# Designing a Nanobody Interface on a Eubacteriales Methyltransferase

The surface covered by this nanobody is built mostly from strands and the loops beside them, and it mixes hydrophobic patches with positive and negative charges. It belongs to a protein annotated as a methyltransferase, from Eubacteriales; the chain shown may be one domain of it.

Target sequence: MKKILIEVVCAATAKSYEFLLPAQMSVGVARKKIIEQIIAYEENEDLFQGTETILFCDMEQKEILNEKFTLEESGIYGGNRLILI

Starting nanobody: QVQLQESGGGLVQAGGSLRLSCAASGIDYEILGMAWYRQTPGKQRERIAIIMRRRSEHYVDSVKGRFTISRDDAKNTMYLQMNSLIPEDTAVYYCNLYFLEGRRYAEFWGRGTQVTVSS

A model of the two together, with the target as the first chain:
């Protein structure tokens, strides 16, 4: 199982986080997992309260990621910076 | 320094249309995307539309099909075409610029423009 190291910027916290995720994980699953882990790390269950939609974007490709594609299918091979906005 | 100036707001009857503009100046950064937010008194500011540098777009359900975001890169100007307006669209509308400062993510905000939709 190929894993990739991903840097994720969270606009809500203005911080970056690193995740080691399977390349074949779907973007939708990765998004949910990353959000849950950021909430846990920040110890703030209300971190995204009032946020209508949290978009998962690739900062290098400057696109919103499609939740049905895998990380690999989305062109995320490691070294990409992603952002939750 | 970056400045964002919204225009095109005002009073309109329900069913009408408005086109908002956001002119950006002083940009010396790599742009990630641009967005429109709106805010009613006592509520949190809500992102209603975004257009990324590579042109992917997202709209919240309440405006989908009625509002269209666009941009003119030659003029550094973003637009929001607002059709079929309803009183619930009454709010202050803000433009927002997402940019990269080296490895850092940052945002600039406009001062806002009032849109009032009368029944």
């Amino acid at each position: 199982m190929k894993k990739i190291l991903i840097e994720v910027v969270c606009a809500a916290t203005a911080k970056s986080y690193e995740f080691l995720l399977p390349a074949q994980m779907s973007v939708g699953v990765a998004r949910k997992k990353i959000i849950e882990q950021i909430i846990a790390y920040e110890e703030n269950e209300d971190l995204f309260q009032g946020t209508e939609t949290i978009l998962f974007c690739d900062m290098e490709q400057k696109e919103i990621l499609n939740e049905k594609f895998t990380l690999e299918e989305s062109g995320i091979y490691g070294g990409n910076r992603l952002i939750l906005i | 320094q970056v400045q964002l100036q919204e225009s095109g707001g005002g009073l309109v009857q329900a069913g009408g249309s408005l086109r908002l503009s956001c002119a950006a100046s002083g940009i010396d950064y790599e742009i990630l995307g641009m967005a429109w937010y709106r805010q009613t008194p006592g509520k949190q500011r809500e992102r209603i539309a975004i257009i990324m540098r590579r042109r992917s777009e997202h709209y919240v359900d309440s405006v989908k099909g009625r509002f269209t975001i666009s941009r003119d890169d030659a003029k550094n100007t973003m637009y929001l075409q607002m059709n079929s307006l309803i009183p619930e669209d009454t709010a202050v509308y803000y433009c927002n610029l997402y940019f990269l400062e080296g490895r850092r993510y940052a945002e600039f905000w406009g001062r806002g423009t009032q849109v009032t939709v009368s029944s």

Residues are numbered sequentially along each chain, not by an antibody scheme. On the target, Val9, Leu55, Met59, Ile64, Ile83 and Ile85 supply hydrophobic surface, while Glu7, Lys62, Glu63 and Arg81 supply charge. In the starting binder, CDR1 places Glu30 in a salt bridge with target Lys62 and Leu32 against Met59 and Lys62. In CDR2, Met52 packs among Cys57, Lys62, Glu63 and Ile64, and Arg54 pairs backbone to backbone with Lys62. In CDR3, Arg103 forms a salt bridge with Glu7, and Tyr105 rests on Val9, Ala11, Ile83 and Ile85. Framework Arg47 hydrogen-bonds to the backbone of Thr53 and Ile85.

Each design below changes the baseline, the best design so far. Structures and outcomes alike are computed predictions, and no experiment has tested them.

1. Design 1 combines Ser56→Arg in CDR2 with Gly102→Ser in CDR3. In this variant, the predicted bond with the target is much weaker than in the baseline. Ser56 lightly touches target Glu63 and Ile64, and Gly102 lightly touches Arg81. The variant has no reliable modelled pose, so its contacts cannot explain the result. Arginine's much greater size may be hard to fit at position 56, but the two changes are not separated. The baseline stays as it was.

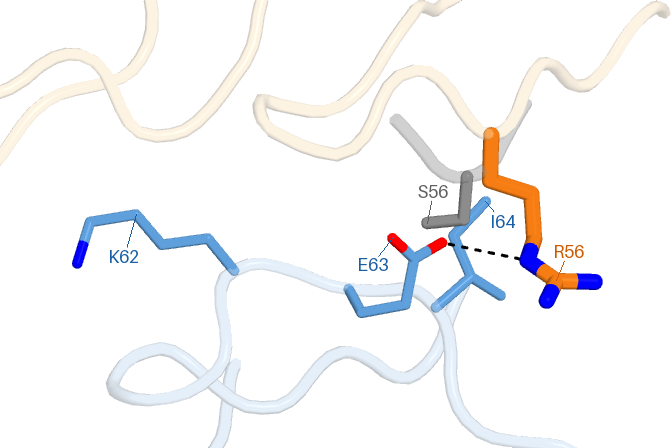
Ser56→Arg beside target Lys62, Glu63 and Ile64, with the old side chain in gray, the new one in orange and the target's residues in blue. Dashes in these pictures mark polar contacts in a single prediction; the text follows the consensus of the predictions, so the two can differ.

2. Design 2 combines Ile31→Val in CDR1 with Arg53→Ser in CDR2. For the binder in complex with the target, this variant is predicted to be affinity-enhancing. Residue 31 grazes target Lys62 before and after, and residue 53 packs against Lys62 in both forms. A likely reason is charge: serine removes a positive group from beside a positive lysine. The pair is not split, so the credit is shared. Both changes are carried forward in the new baseline.

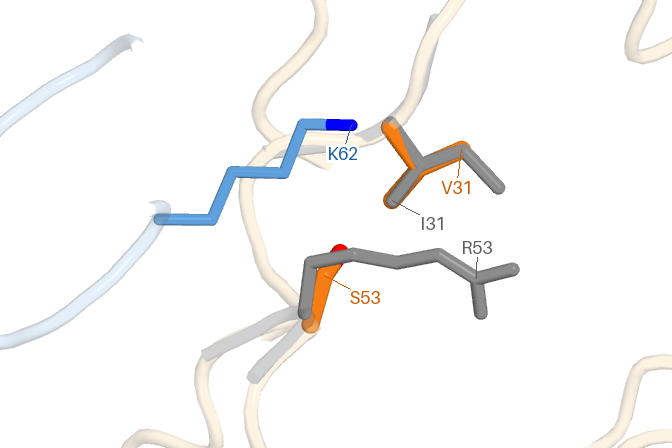
Arg53→Ser and Ile31→Val near target Lys62.

3. Design 3 combines Val31→Trp in CDR1 with Arg54→Leu in CDR2. The pair appears detrimental to binding in the prediction. Trp31 touches target Lys62 as lightly as Val31 does. Arg54, however, pairs through its backbone with Lys62 and packs on Lys62 and Glu63, whereas Leu54 keeps no lasting contact. Losing that backbone pairing probably contributes, though the tryptophan may also matter. Neither change is kept.

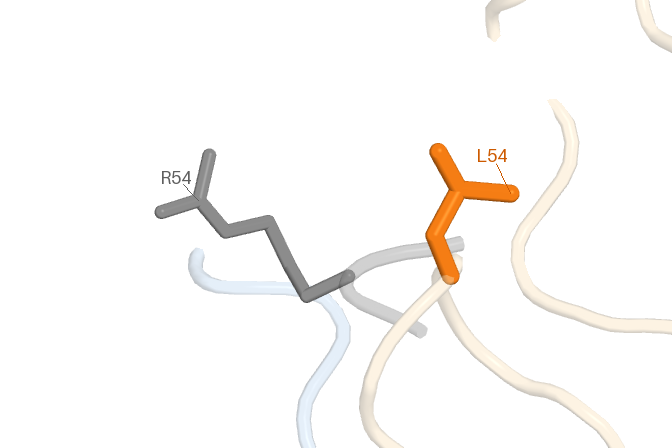
Arg54→Leu, with the old binder laid onto the new pose; no target residue is close enough to be drawn.

4. Design 4 combines Leu32→Ala in CDR1 with Arg104→Gly in CDR3. In this variant, the predicted bond with the target is about as strong as in the baseline. Leu32 packs on target Met59 and Lys62; the smaller Ala32 reaches only Met59. Residue 104 brushes Arg81 in either form. Elsewhere, Ser53 exchanges its packing on Lys62 for a hydrogen bond to that residue's backbone, Leu100 gains packing on Arg81, and Arg54 loses its packing on Lys62 and Glu63. These gains and losses may roughly cancel. The baseline is unchanged.

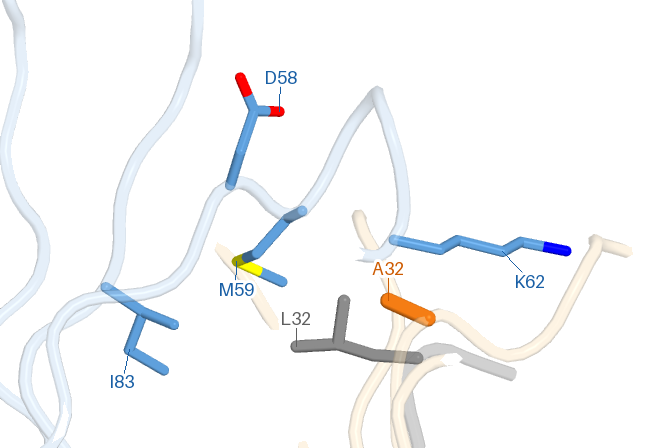
Leu32→Ala near target Asp58, Met59, Lys62 and Ile83.

5. Design 5 combines Leu32→Trp in CDR1 with Ser56→Asn in CDR2. For the binder in complex with the target, this variant is predicted to be affinity-reducing. Trp32 keeps packing on target Lys62 and gains Ile83, but leaves Met59. Asn56 retains serine's hydrogen bond to the backbone of Ile64 and packs on Glu63 and Ile64. Meanwhile Ser53 and Arg54 lose their packing on Lys62, and Arg54 also leaves Glu63. Tryptophan's bulk may be what disturbs these neighbors, but asparagine cannot be excluded. Neither change is kept.

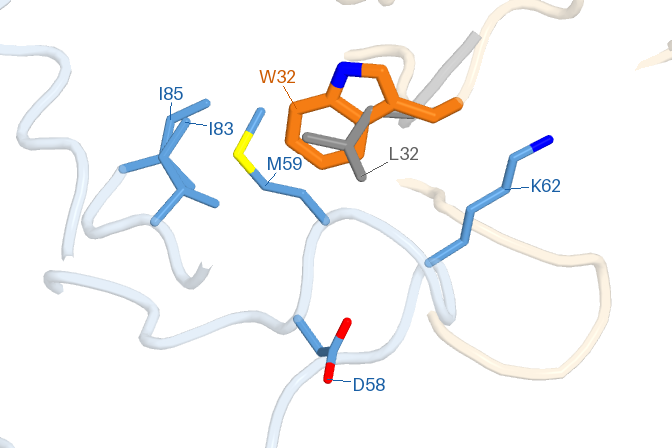
Leu32→Trp near target Asp58, Met59, Lys62, Ile83 and Ile85.

6. Design 6 makes one change, Tyr98→Ile in CDR3. It appears inconsequential for binding, as far as the model can tell. Tyr98 packs on target Ile85, while Ile98 only grazes it. Isoleucine is smaller but still hydrophobic, which may be why the lighter contact costs so little. Tyr98 remains in the baseline.

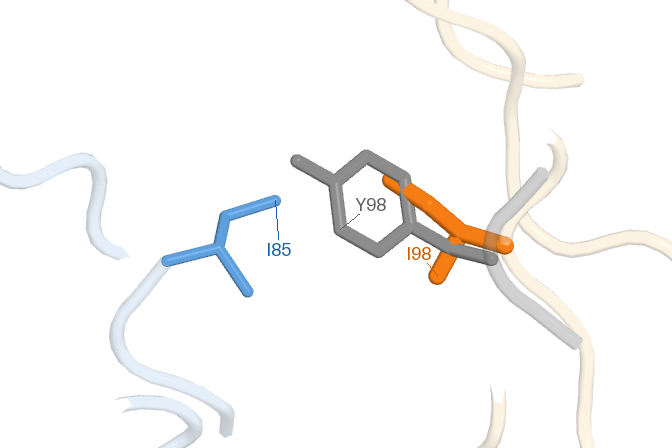
Tyr98→Ile beside target Ile85.

7. Design 7 combines Arg55→Gly in CDR2 with Arg104→Gly in CDR3. In this variant, the predicted bond with the target is stronger than in the baseline. Residue 55 has no lasting target contact in either form. Arg104 brushes target Arg81; Gly104 brushes both Arg81 and Met59, while Leu32 gives up its packing on Met59. These contacts explain little, although removing a positive charge near Arg81 may help. Which glycine matters is unresolved, and both are carried forward.

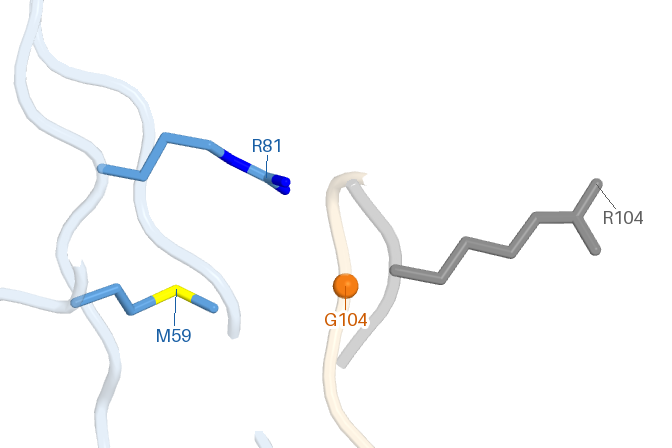
Arg104→Gly near target Met59 and Arg81.

8. Design 8 combines Leu32→Ile in CDR1 with Ile50→Gly in CDR2. For the binder in complex with the target, this variant is predicted to be strongly affinity-reducing. Leu32 packs on target Lys62, whereas Ile32 packs on Met59 instead. Ile50 lightly touches Leu55, Ile64 and Ile85, and Gly50 has no lasting contact. Arg54 also loses its backbone pairing with Lys62. Glycine offers no hydrophobic side chain to that trio, a plausible part of the cost, but the changes are not separated. The baseline stands.

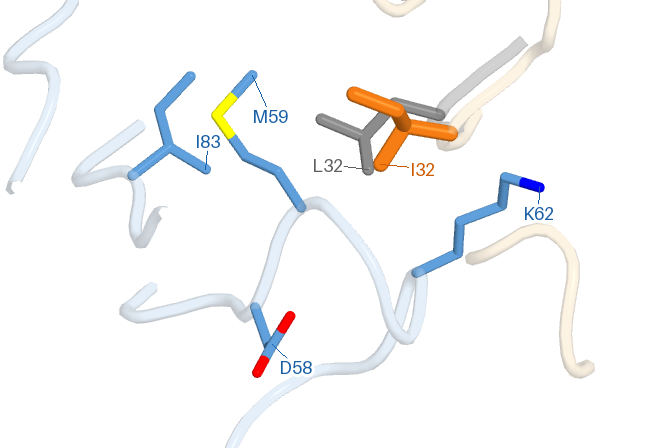
Leu32→Ile near target Asp58, Met59, Lys62 and Ile83.

9. Design 9 combines Ser53→Arg in CDR2 with Tyr98→Glu in CDR3. The pair appears strongly detrimental to binding in the prediction. In the baseline, Ser53 packs on target Lys62 and Tyr98 on Ile85. The variant's modelled pose is too uncertain to show what replaces those contacts. A charged glutamate is a poor match for hydrophobic Ile85, and arginine restores a positive charge near Lys62; either could contribute. Neither change is kept.

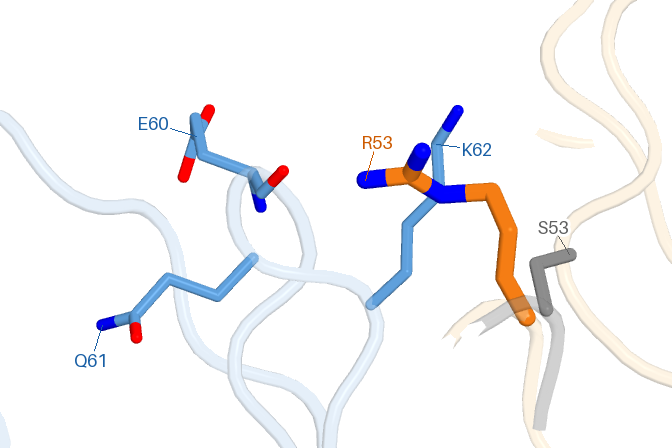
Ser53→Arg near target Glu60, Gln61 and Lys62, with the variant laid onto the earlier design's pose.

10. Design 10 combines Ile50→Leu and Ser53→Pro, both in CDR2. In this variant, the predicted bond with the target is weaker than in the baseline. Leu50 packs on target Leu55 and Ile64, which Ile50 only touches lightly, and Pro53 still packs on Lys62. The visible loss is next door: Arg54 no longer pairs with or packs on Lys62. Proline's rigidity may disturb that neighbor, though leucine's part is unknown. The baseline is unchanged.

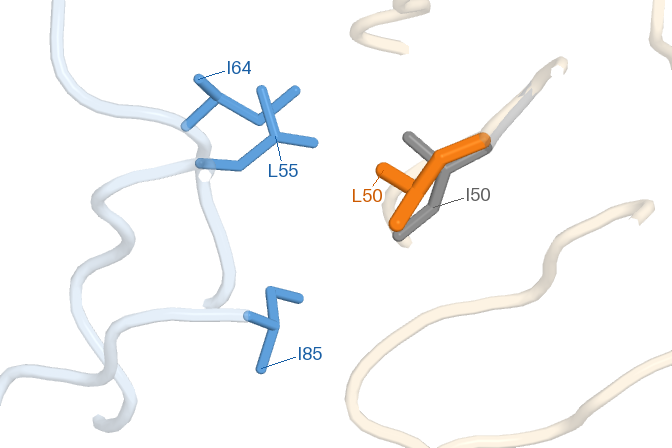
Ile50→Leu near target Leu55, Ile64 and Ile85.

11. Design 11 combines Arg54→Glu in CDR2 with Arg103→Trp in CDR3. For the binder in complex with the target, this variant is predicted to be affinity-reducing. Glu54 keeps the backbone pairing with target Lys62 and the packing on Lys62 and Glu63, but sets like charges close together at Glu63. Arg103 has a salt bridge with Glu7 and a backbone hydrogen bond to Arg81; Trp103 instead packs on Val9 and Ala14. Tyr105 also loses Val9, Ala11 and Ile83. Uncharged tryptophan cannot replace the salt bridge, a probable but not isolated cause. Neither change is kept.

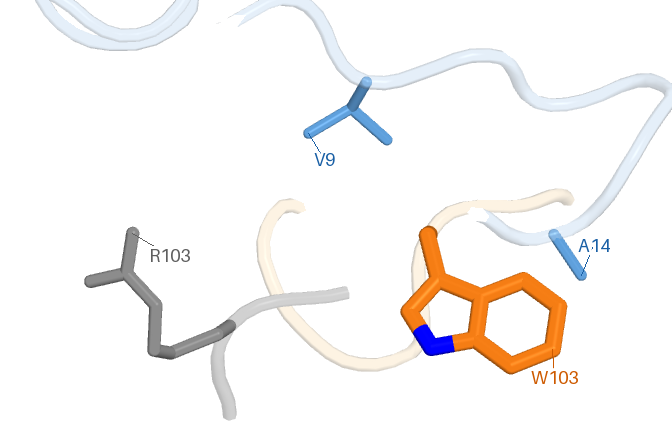
Arg103→Trp near target Val9 and Ala14, with the old binder laid onto the new pose.

12. Design 12 combines Arg54→His in CDR2 with Tyr98→Val in CDR3. The pair appears detrimental to binding in the prediction. His54 keeps the backbone pairing with target Lys62, gains a hydrogen bond to Glu63 and packs there, but no longer packs on Lys62. Val98 lacks the lasting contact that Tyr98 has with Ile85. Valine's smaller size may leave that hydrophobic spot underfilled, yet the share of each change is unclear. The baseline stays as it was.

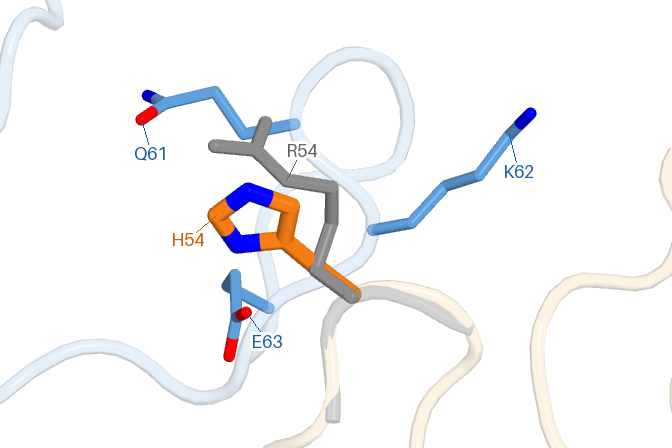
Arg54→His near target Gln61, Lys62 and Glu63.

13. Design 13 makes one change, Glu30→Asp in CDR1. In this variant, the predicted bond with the target is about as strong as in the baseline. Glu30 both packs on target Lys62 and forms a salt bridge with it; Asp30 keeps only the salt bridge. The retained negative charge probably matters more than the lost packing. Glu30 remains in the baseline.

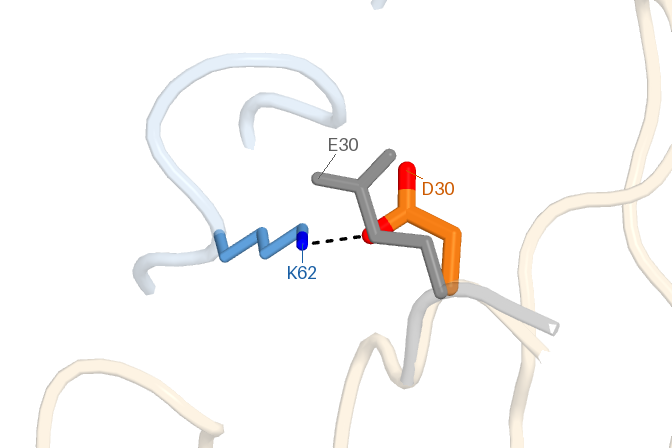
Glu30→Asp beside target Lys62.

14. Design 14 combines Leu32→Asn in CDR1 with Leu100→Gly in CDR3. For the binder in complex with the target, this variant is predicted to be affinity-reducing. Asn32 still packs on target Lys62 and adds a hydrogen bond to the backbone of Met59. Leu100 packs on Met59, but Gly100 only skims it. Tyr98 gains packing on Ile83, while Arg54 loses its backbone pairing with Lys62. Less hydrophobic contact at Met59 may contribute, but the pair is not split. Neither change is kept.

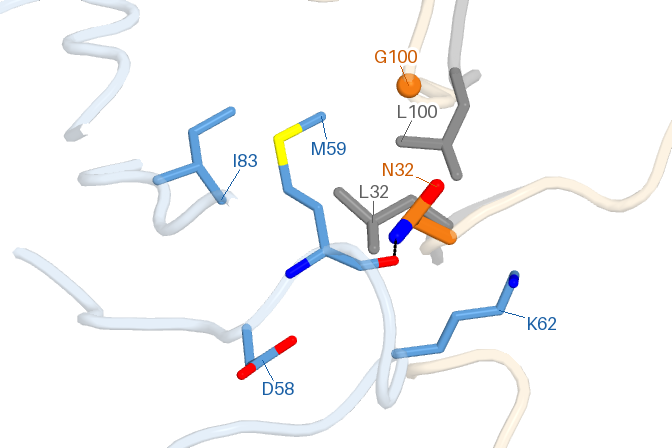
Leu32→Asn and Leu100→Gly near target Asp58, Met59, Lys62 and Ile83.

15. Design 15 makes one change, Arg54→Gly in CDR2. It appears beneficial to binding in the prediction. Arg54 packs on target Lys62 and Glu63 and pairs with Lys62 through its backbone. Gly54 gives up the packing but keeps the pairing. Removing a positive charge from beside Lys62 may outweigh the lost packing. Gly54 is carried forward in the new baseline.

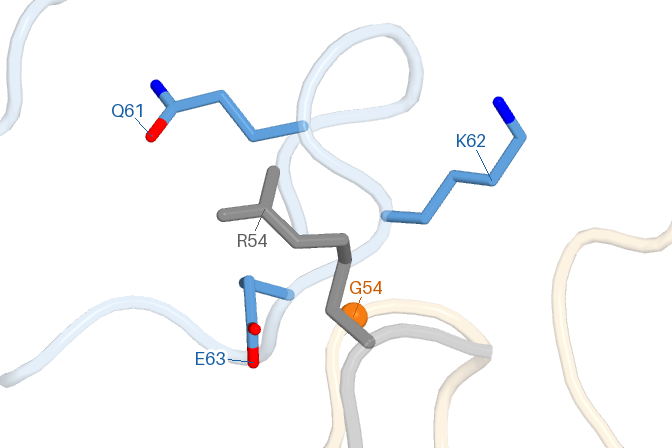
Arg54→Gly near target Gln61, Lys62 and Glu63.

16. Design 16 combines Glu30→Asp in CDR1 with Glu57→Ile in CDR2. In this variant, the predicted bond with the target is about as strong as in the baseline. Asp30 again keeps the salt bridge with target Lys62 without the packing, and residue 57 grazes Ile64 in either form. Val31 gains a hydrogen bond from its backbone to Lys62, with no clear benefit. The preserved charge at position 30 is again a plausible reason for the small effect. The baseline is unchanged.

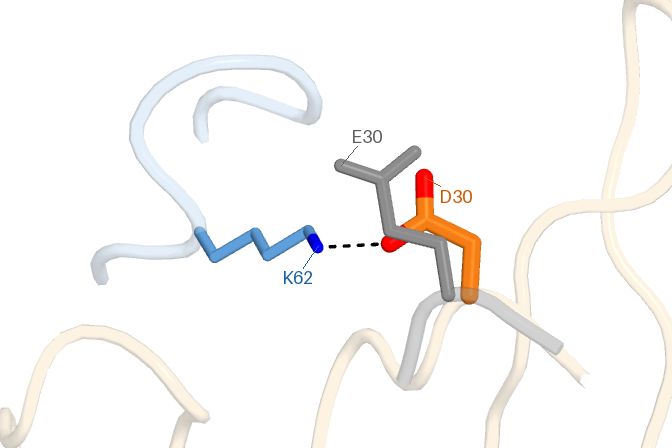
Glu30→Asp beside target Lys62, here made together with Glu57→Ile.

17. Design 17 makes one change, Gly54→Leu in CDR2. For the binder in complex with the target, this variant is predicted to be strongly affinity-reducing. Gly54 pairs through its backbone with target Lys62; Leu54 loses that pairing and packs on Glu63. Leu32 also loses Ile83, and Ser56 loses both its hydrogen bond to the backbone of Ile64 and its packing there. Leucine's added bulk probably disrupts this close backbone contact. Gly54 stays.

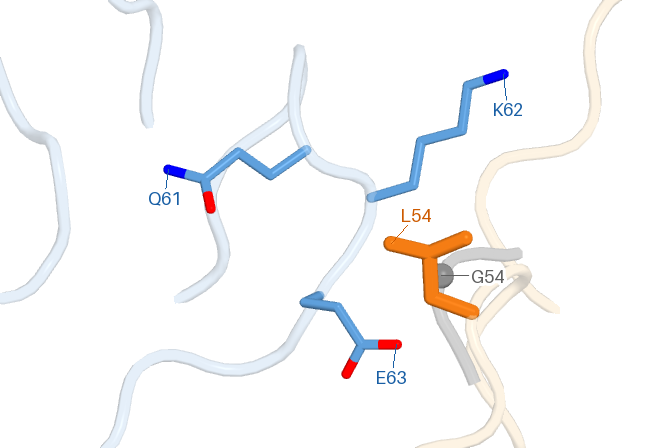
Gly54→Leu near target Gln61, Lys62 and Glu63.

The best design overall is therefore the one reached at design 15. It carries Ile31→Val, Arg53→Ser, Arg54→Gly, Arg55→Gly and Arg104→Gly, and is predicted to bind far more strongly than the starting nanobody.

Final nanobody: QVQLQESGGGLVQAGGSLRLSCAASGIDYEVLGMAWYRQTPGKQRERIAIIMSGGSEHYVDSVKGRFTISRDDAKNTMYLQMNSLIPEDTAVYYCNLYFLEGRGYAEFWGRGTQVTVSS

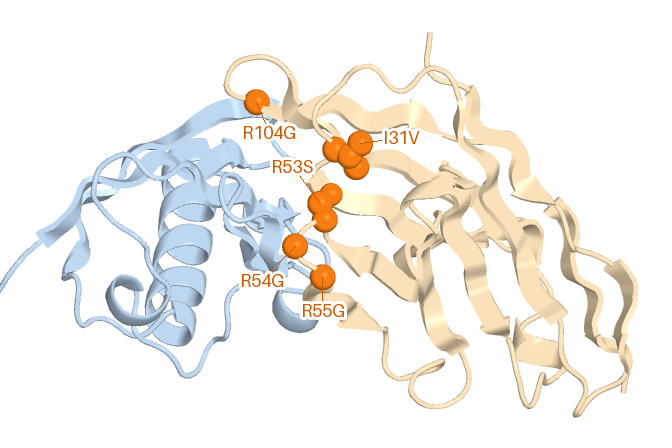
The whole final complex, with the target in pale blue, the binder in pale orange and the side chains that differ from the start as orange spheres.

What this target wants, according to the predictions, is a close CDR2 backbone beside Lys62, with hydrophobic and charged anchors around it. Position 54 gives the clearest lesson: glycine is favored over arginine and, in direct comparison, strongly over leucine. Glutamate and histidine also fall short there, though only in paired changes. At position 53 the predictions lean toward small, polar serine; arginine and proline fare worse, again only in company. Serine also looks the safest choice at 56.

Position 30 needs an acid to meet Lys62, and glutamate and aspartate serve about equally well. Leucine is the sound default at 32: alanine is tolerated in one pair, while tryptophan, isoleucine and asparagine all appear in weaker ones. Keeping hydrophobic Ile50 and Leu100 is also reasonable, though neither is tested alone. Position 98 faces Ile85 and accepts tyrosine or isoleucine, while valine and glutamate occur only in weaker pairs. Arg103 is worth keeping for its salt bridge with Glu7. Arg47, Met52, His58 and Tyr105 also contribute contacts, but no design changes them.

The main things to avoid are surplus positive charge near Lys62 and Arg81, bulk at position 54, and any change that disturbs the backbone pairing with Lys62. Extra contacts alone are a poor guide, since several weaker designs gain some.